User: What is the target here, and where does my 64-residue minibinder sit on it?

Target: MDLFMFQNKHEAVAESAVIGYPHKIKGEGAYAFIVLKKGFKLSQENLASELQSLVSKEIAKYAAPDHVQVARHLPKTRSGKIMRRVLKNIVENKADELGDLTTLDDHDTVKEIIEGHKKLLQKDQSQ

Starting binder: MSSEEELRRIIEEVKKRLRYILDQGPKSGDREEFRRFREDALTFVINAFVAAKAIEAREKKKKQ

Modelled complex:
């Protein structure tokens, strides 16, 4: 999808990924991961709230991501492709099924993403 | 053109594209193909939003 020329002009995003997953209630959920460029730091909670509000109001509620995680890195293959399967398993709470797909080089990245995911879920439950 | 007008233009372009993709997306019952299509569209939305936030922050600094 390179028809949108704007996507290559942002100065704050090093990379991002949106993971769609089956959702019992909504049918289809969306989970966004954002990696900010060096020297740029945003509150994950504020960014998530603003993004969700903007997309819901201006586009549609179904388009807004259910969760937004700001990560330092995303897990990548040796060729540099984002390992979307790893992210999807984390989003679907199947982190125990990652062992064979995780390399030692990416271990800390995956662990950080899993911990970030758990924190987001704990915040939702405490409400 | 102001940064607010540019942000508005970006939002409208993203909204039109997302609506088109969801209306004209894969007709098959292949959930994985449809899910990937939506993932790409939402990735574009997020990138555009973060770019708009960067523009907004830069404009605030200039006025202060």
């Amino acid at each position: 999808m390179d028809l949108f020329m704007f996507q290559n002009k942002h100065e704050a995003v090093a990379e991002s990924a949106v993971i769609g997953y089956p959702h019992k209630i909504k049918g289809e959920g969306a989970y966004a991961f954002i990696v900010l460029k060096k020297g740029f730091k945003l509150s994950q909670e504020n960014l998530a709230s603003e993004l969700q509000s903007l997309v819901s109001k201006e586009i549609a509620k179904y388009a807004a991501p259910d969760h937004v995680q700001v990560a330092r890195h995303l897990p990548k293959t040796r060729s540099g492709k984002i390992m979307r399967r790893v992210l999807k398993n984390i989003v679907e709470n199947k982190a125990d099924e990652l062992g064979d797909l995780t390399t030692l080089d990416d271990h800390d990245t995956v662990k950080e993403i899993i911990e970030g995911h758990k924190k987001l879920l704990q915040k939702d439950q405490s409400q | 053109m102001s940064s607010e007008e540019e942000l508005r233009r970006i939002i409208e372009e993203v909204k039109k594209r997302l609506r088109y993709i969801l209306d004209q997306g894969p007709k098959s019952g292949d959930r994985e193909e449809f899910r990937r299509f939506r993932e790409d569209a939402l990735t574009f939305v997020i990138n555009a939003f973060v770019a708009a936030k960067a523009i907004e922050a830069r404009e605030k600094k200039k006025k202060q």

Advisor: It is an AMP-binding enzyme C-terminal domain-containing protein from Micrurus, possibly just one domain. Two binder helices cover a site with hydrophobic target residues such as Val18, Ile34, Leu51 and Ile59, and charged ones such as Glu11, Glu50, Glu58 and Arg84. All structures and binding changes here are computed, not measured.

Each mutant is made from, and compared with, the best design so far, called the incumbent. Edited residues are always the binder's, and the partners they touch are the target's.

User: Arg8His with Phe49Arg: good idea or bad for binding? Arg8 has no steady partner, while Phe49 rests on target Leu47, Glu50, Leu51 and Leu54.

Advisor: Bad idea; predicted binding drops, and no reliable pose emerges. Putting a charge among those leucines is the likely cost.

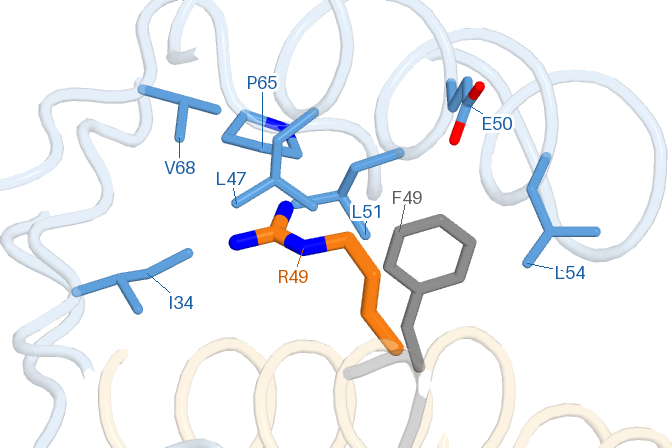
Phe49Arg overlaid on the earlier pose near target Leu47, Leu51 and Leu54, with the old side chain gray, the new orange and target residues blue. Each close-up shows one of several predicted models, with close polar atoms joined by dashes; the text follows the consensus of the predictions, so the two can differ.

User: Does Arg35Lys with Asn47Val and Ala48Thr bind better or worse? Arg35 salt-bridges target Glu28, Asn47 touches His10 and hydrogen-bonds to Ser16, and Ala48 meets Phe6.

Advisor: Neither; the prediction is about the same, so the incumbent stays. The salt bridge and hydrogen bond go, and Thr48 only grazes His10, but Val47 adds target Val13, perhaps compensating.

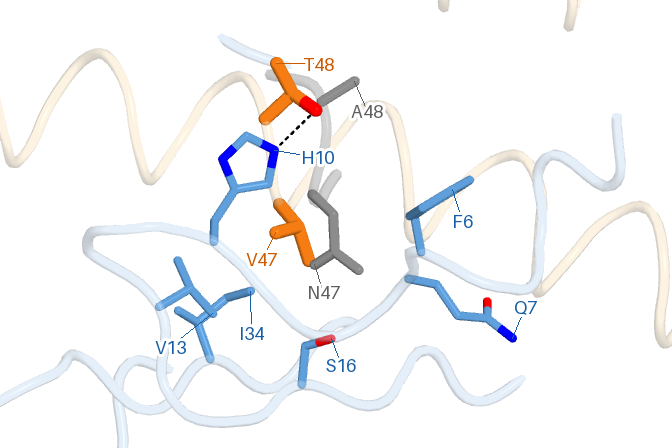
Asn47Val and Ala48Thr beside target Phe6, His10, Val13 and Ser16.

User: Does Ile46Met with Val50Leu weaken or strengthen the association? Ile46 contacts target Ile34 and Leu51, and Val50 contacts Ala12 and Val13.

Advisor: It is predicted to weaken it, leaving the binder's placement uncertain. Both replacements are hydrophobic, so shape probably matters here too.

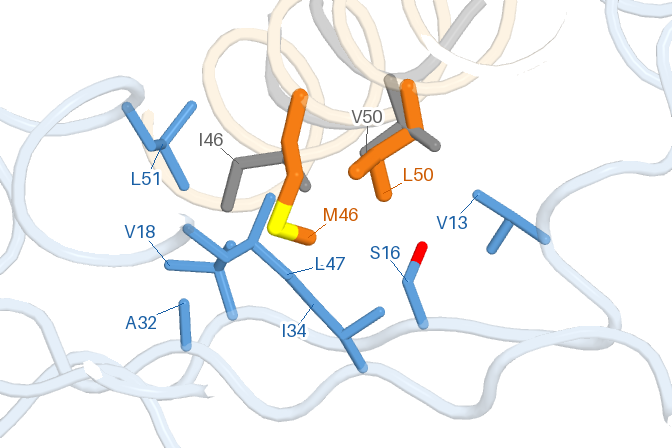
Ile46Met and Val50Leu among target Val13, Ile34 and Leu51.

User: Are Glu39Pro, Ile46Arg and Val50Ala a good idea? Glu39 bonds to target Arg84 and the Gly20 backbone; the other two occupy that same hydrophobic patch.

Advisor: Bad idea; computed binding falls, with no dependable pose. Proline could disrupt the helix, arginine bury a charge, or alanine leave a gap.

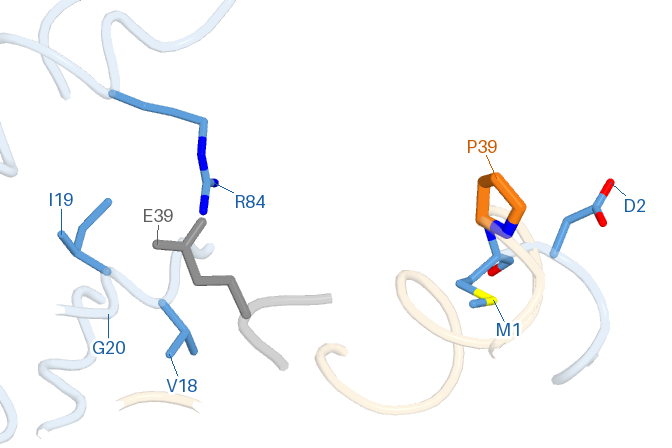
Glu39Pro overlaid on the earlier pose near target Val18, Gly20 and Arg84.

User: Is Lys15Leu with Val50Pro better or worse? Lys15 lies against target Glu58 and Ile59, bonding to the Glu58 backbone, and Val50 touches Ala12 and Val13.

Advisor: Worse; modelled binding drops and the pose is unresolved. Proline inside the second helix is the likelier culprit, though the edits aren't separated.

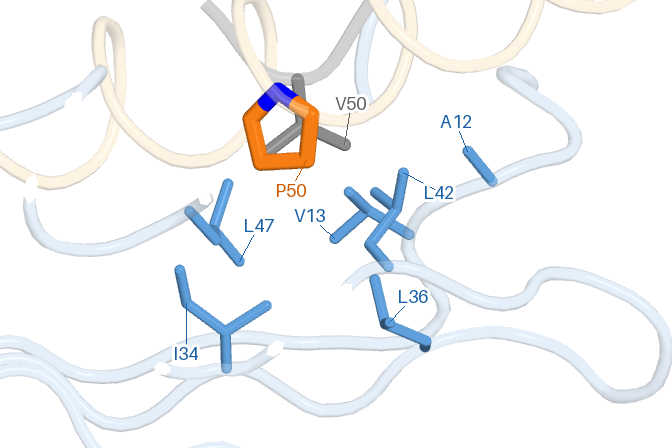
Val50Pro near target Ala12, Val13 and Ile34.

User: Does Arg8Ile with Phe44Tyr weaken or strengthen binding? Arg8 lacks a regular contact, and Phe44 leans on target Phe4 and Gln7.

Advisor: Neither, by prediction, so the edits aren't kept. Tyr44 retains both partners and adds Leu3, while Ile8 stays unengaged. Either ring seems to serve.

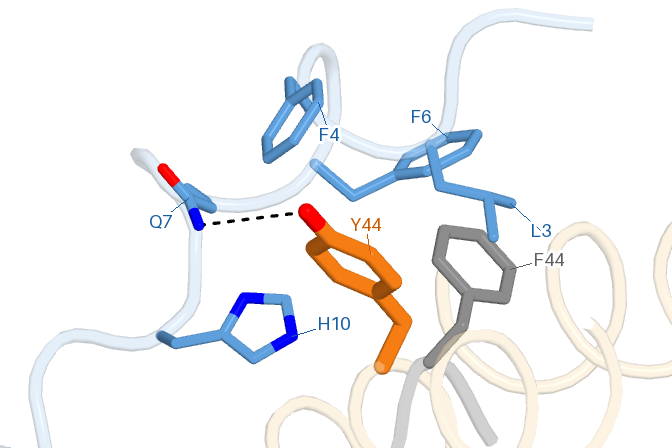
Phe44Tyr beside target Leu3, Phe4 and Gln7.

User: Glu13Tyr with Leu42Tyr: good idea or bad? Glu13 has no lasting contact, and Leu42 sits against target Val18 and Ala63.

Advisor: Bad idea; expected binding drops, without a trustworthy pose. Tyrosine may be too bulky for the space Leu42 fills.

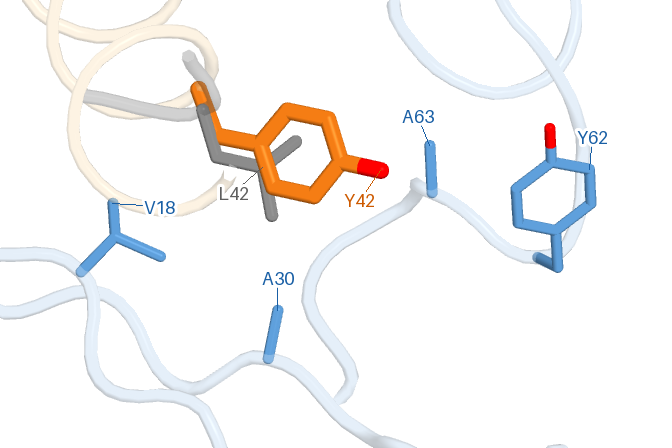
Leu42Tyr near target Val18, Ala30, Tyr62 and Ala63.

User: I'm considering ordering Lys15Glu with Lys53Ala. Lys15 touches target Glu58 and Ile59, and Lys53 pairs with Glu50. Better or worse?

Advisor: Worse in the prediction, with no clear placement. Plausibly Glu15 repels target Glu58, while Ala53 gives up a salt bridge.

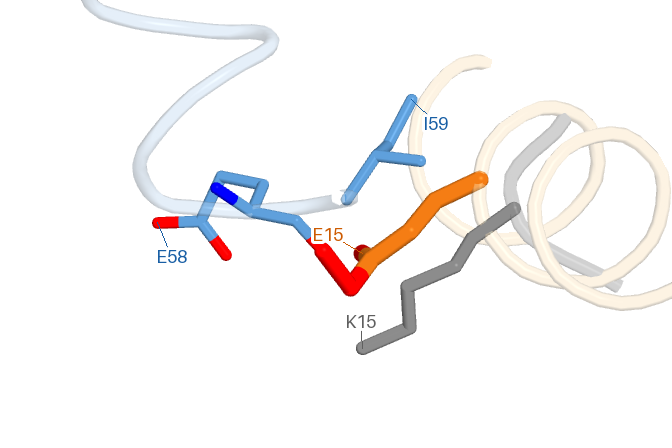
Lys15Glu beside target Glu58 and Ile59.

User: Does Asn47Arg with Phe49Tyr weaken or strengthen the association? Asn47 meets target His10 and Ser16, and Phe49 covers Leu47, Glu50, Leu51 and Leu54.

Advisor: It strengthens the predicted association, and this mutant becomes the incumbent. Arg47 salt-bridges target Glu11 and touches Val13. Tyr49 keeps the ring's packing and adds a hydrogen bond to Glu50. Each engages an acidic group, so either could be responsible.

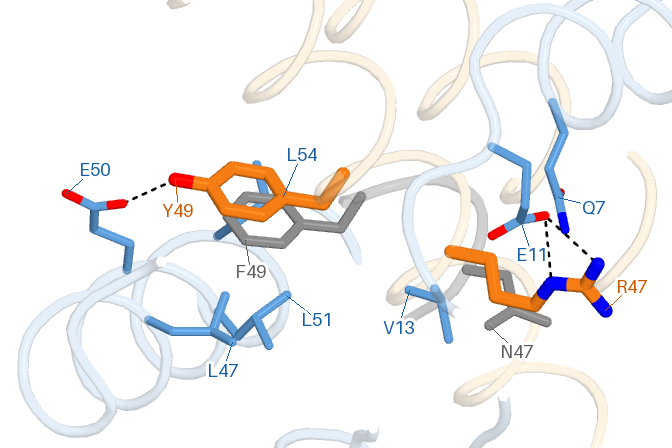
Phe49Tyr and Asn47Arg with target Glu11, Val13, Glu50 and Leu54.

User: Val50Ile with Ala51Arg: good idea or bad? Val50 now touches target Ala12, Val13, Phe40 and Leu42, and Ala51 touches Phe6 and His10.

Advisor: Good idea; predicted affinity rises, and both edits carry forward. Ile50 additionally reaches target Ile34, Leu36 and Leu47, while Arg51 adds Gln7 and a salt bridge to Glu11. Unlike leucine, isoleucine keeps valine's branching near the backbone, which may help its extra carbon fit.

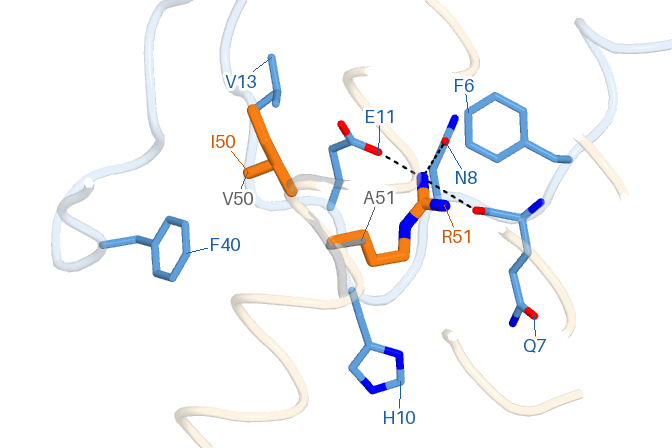
Val50Ile and Ala51Arg near target His10, Glu11, Val13 and Phe40.

User: Does Lys15Leu with Leu18Tyr and Ala54Arg bind better or worse? In the incumbent, the old residues touch target Ile59, Tyr62 and Phe40, respectively.

Advisor: Far better; computed binding improves greatly, making this the incumbent. Leu15 lies against target Leu54, Glu58 and Ile59. Tyr18 contacts Ile59 and Ala63, hydrogen-bonding to the latter's backbone. Arg54 bonds to the Glu11 backbone and touches Ala12 and Phe40. Both helices seem better anchored, though no edit can claim sole credit. The earlier loss with Lys15Leu now looks more like the proline's doing.

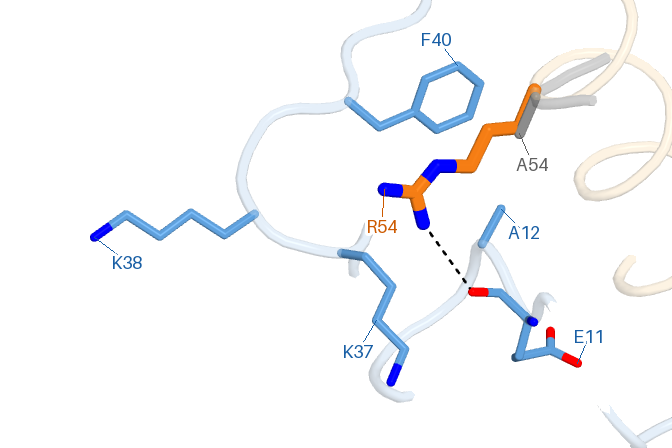
Ala54Arg beside target Glu11, Ala12 and Phe40.

User: Does Tyr18Met with Tyr49Lys weaken or strengthen things? Tyr18 holds target Ile59 and Ala63, and Tyr49 holds Glu50 and the leucine cluster.

Advisor: It sharply weakens modelled binding, and no convincing pose remains. Both rings and their hydroxyls disappear, and lysine, like arginine before, probably suits the leucines poorly.

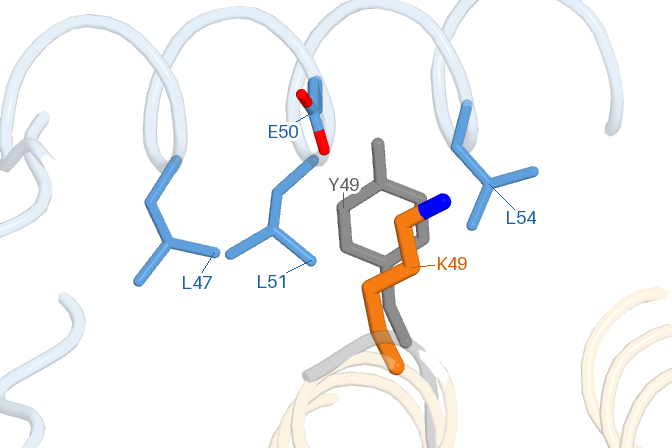
Tyr49Lys among target Leu47, Glu50, Leu51 and Leu54.

User: Arg38Met with Glu39Tyr: good idea or bad? Arg38 hydrogen-bonds to the target backbone at Glu28, Gly29 and Tyr62, and Glu39 bonds to Gly20 and Arg84.

Advisor: Bad idea; predicted binding plunges. Met38 finds no stable partner. Tyr39 hydrogen-bonds to target Glu28 but loses the Gly20 bond and Arg84 salt bridge. Its packing apparently cannot replace that polar network.

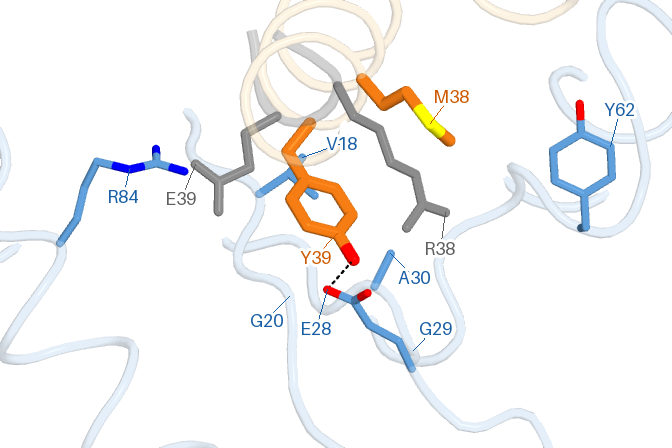
Glu39Tyr and Arg38Met near target Gly20, Glu28, Tyr62 and Arg84.

User: Is Phe44Ala with Ala57Gln better or worse? Neither old residue consistently touches the target in this incumbent.

Advisor: About the same computationally, so the incumbent stands. The pose shifts, with Ala44 meeting target Phe4 and Gln57 brushing Phe40, Lys41 and Leu42. The ring at binder position 44 appears dispensable.

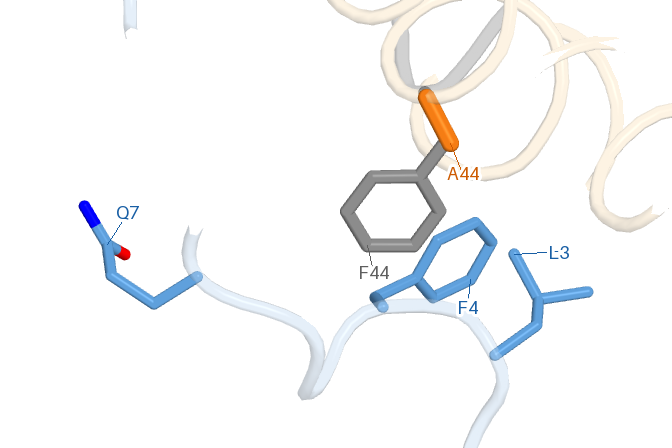
Phe44Ala beside target Leu3, Phe4 and Gln7.

User: Does Arg47Lys with Arg51Lys weaken or strengthen the association? Arg47 bonds to target Glu11, Val13 and Ser16, while Arg51 now touches only His10.

Advisor: It does neither in the prediction, and isn't retained. Lys47 keeps only its packing against Val13, but Lys51 salt-bridges Glu11 and bonds to the Gln7 backbone. A positive partner for Glu11 may suffice from either position.

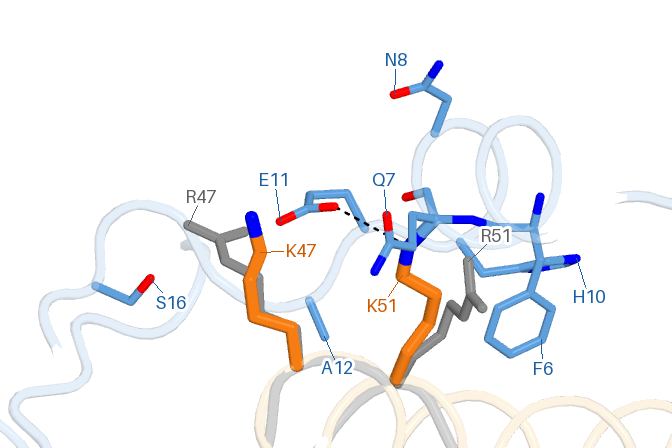
Arg51Lys and Arg47Lys with target Gln7, His10, Glu11 and Ser16.

User: Ile11Thr with Leu15Ala: good idea or bad? Ile11 just skims target Leu54, whereas Leu15 rests on Leu54, Glu58 and Ile59.

Advisor: Bad idea; expected affinity falls steeply. Thr11 reaches target Glu58 and Ile59, but Ala15 keeps only Ile59, and binder Tyr18 loses its hydrogen bond. Smaller side chains may seat the first helix less securely.

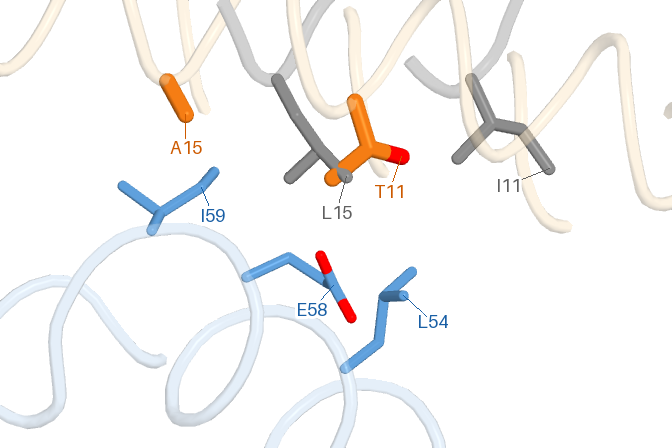
Leu15Ala and Ile11Thr beside target Leu54, Glu58 and Ile59.

User: Would Leu15Tyr, Arg19Lys and Lys53Trp bind better or worse? Leu15 covers that same patch, Arg19 touches target Ile59 and bonds to the Glu58 backbone, and Lys53 pairs with Glu50.

Advisor: Far worse, as modelled. Tyr15 retains only Ile59, Lys19 disengages, and Trp53 trades the salt bridge for packing around target Leu42 and Leu47. The binder shifts and its Tyr18 loses Ile59 and Ala63, possibly because the larger rings displace it.

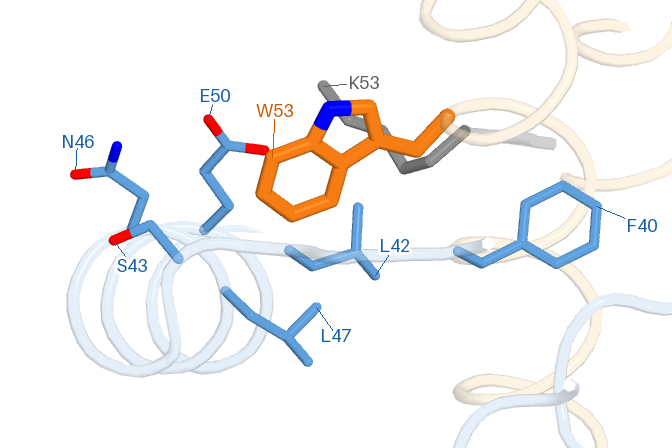
Lys53Trp near target Leu42, Asn46, Leu47 and Glu50.

User: Do Arg19His, Arg38Lys and Glu39Phe weaken or strengthen binding? All three old residues hydrogen-bond to the target backbone, and Glu39 also pairs with Arg84.

Advisor: They greatly weaken predicted binding. His19 loses steady contact, Lys38 salt-bridges target Glu28, and Phe39 lies on Val18, Gly20, Glu28 and Ala30. Losing the backbone bonds and the Arg84 pairing probably outweighs these contacts.

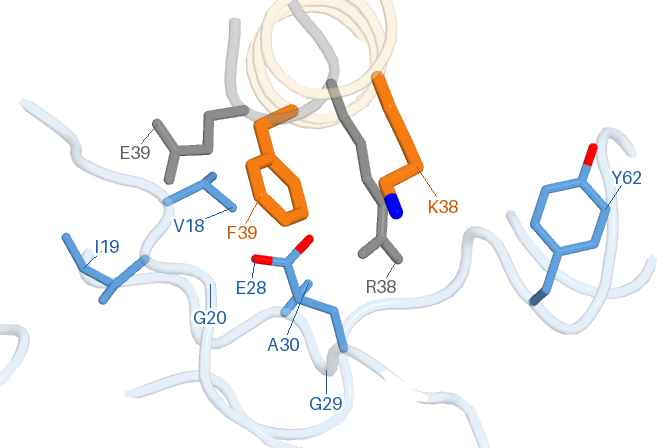
Glu39Phe and Arg38Lys among target Val18, Gly20, Glu28 and Tyr62.

User: Arg38Leu with Leu42Glu: good idea or bad? Arg38 bonds to target Glu28, Gly29 and Tyr62, and Leu42 contacts Val18 and Pro65.

Advisor: Bad idea; computed binding drops heavily, with no credible pose. Leucine's side chain cannot donate hydrogen bonds, and Glu42 likely pushes a charge into a nonpolar spot.

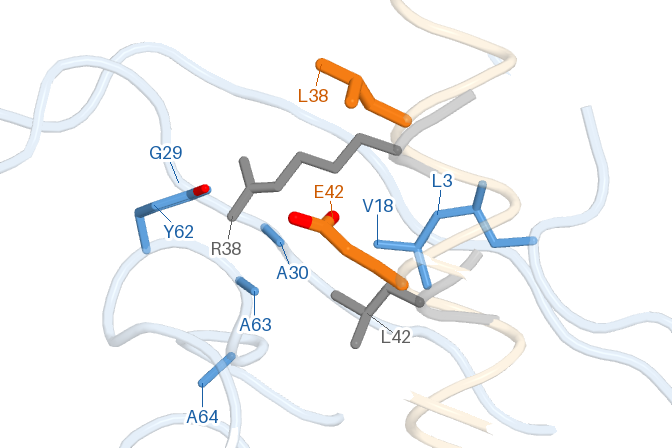
Arg38Leu and Leu42Glu near target Val18, Gly29, Tyr62 and Ala63.

User: Which design comes out best overall?

Advisor: The one carrying Lys15Leu, Leu18Tyr, Asn47Arg, Phe49Tyr, Val50Ile, Ala51Arg and Ala54Arg. It is predicted to bind far better than the start, with a confidently modelled interface.

Final binder: MSSEEELRRIIEEVLKRYRYILDQGPKSGDREEFRRFREDALTFVIRAYIRAKRIEAREKKKKQ

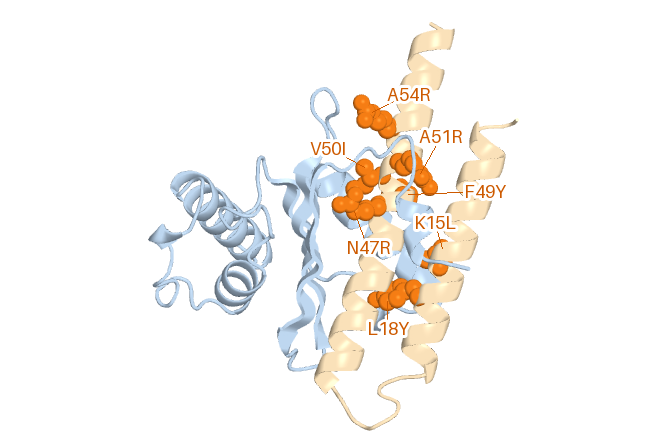
The final complex, with the target pale blue, the binder pale orange and side chains that differ from the start as orange spheres.

User: So what does this target want from a binder?

Advisor: The predictions favor closely fitted hydrophobic packing supported by polar bonds, though grouped edits make each position's role an inference. On the first helix, they favor Leu15 and Tyr18 around target Ile59, with Tyr18 and Arg19 bonding to the target backbone. On the second, they favor medium aliphatic side chains, as in Leu42, Ile46 and Ile50, and an aromatic Tyr49 over the target's leucines.

For polar contacts, they favor binder Arg38, Glu39 and Arg54 against the target backbone, with Glu39 also paired to target Arg84. Positive residues suit binder position 47 or 51, facing target Glu11, and position 53, facing target Glu50. Binder positions 44 and 57 look tolerant.

They argue against proline in the second helix, charges at binder positions 42, 46 and 49, a bulky ring at 42, an acidic, tiny or aromatic residue at 15, and trading the hydrogen bonds at 38 and 39 for hydrophobic bulk.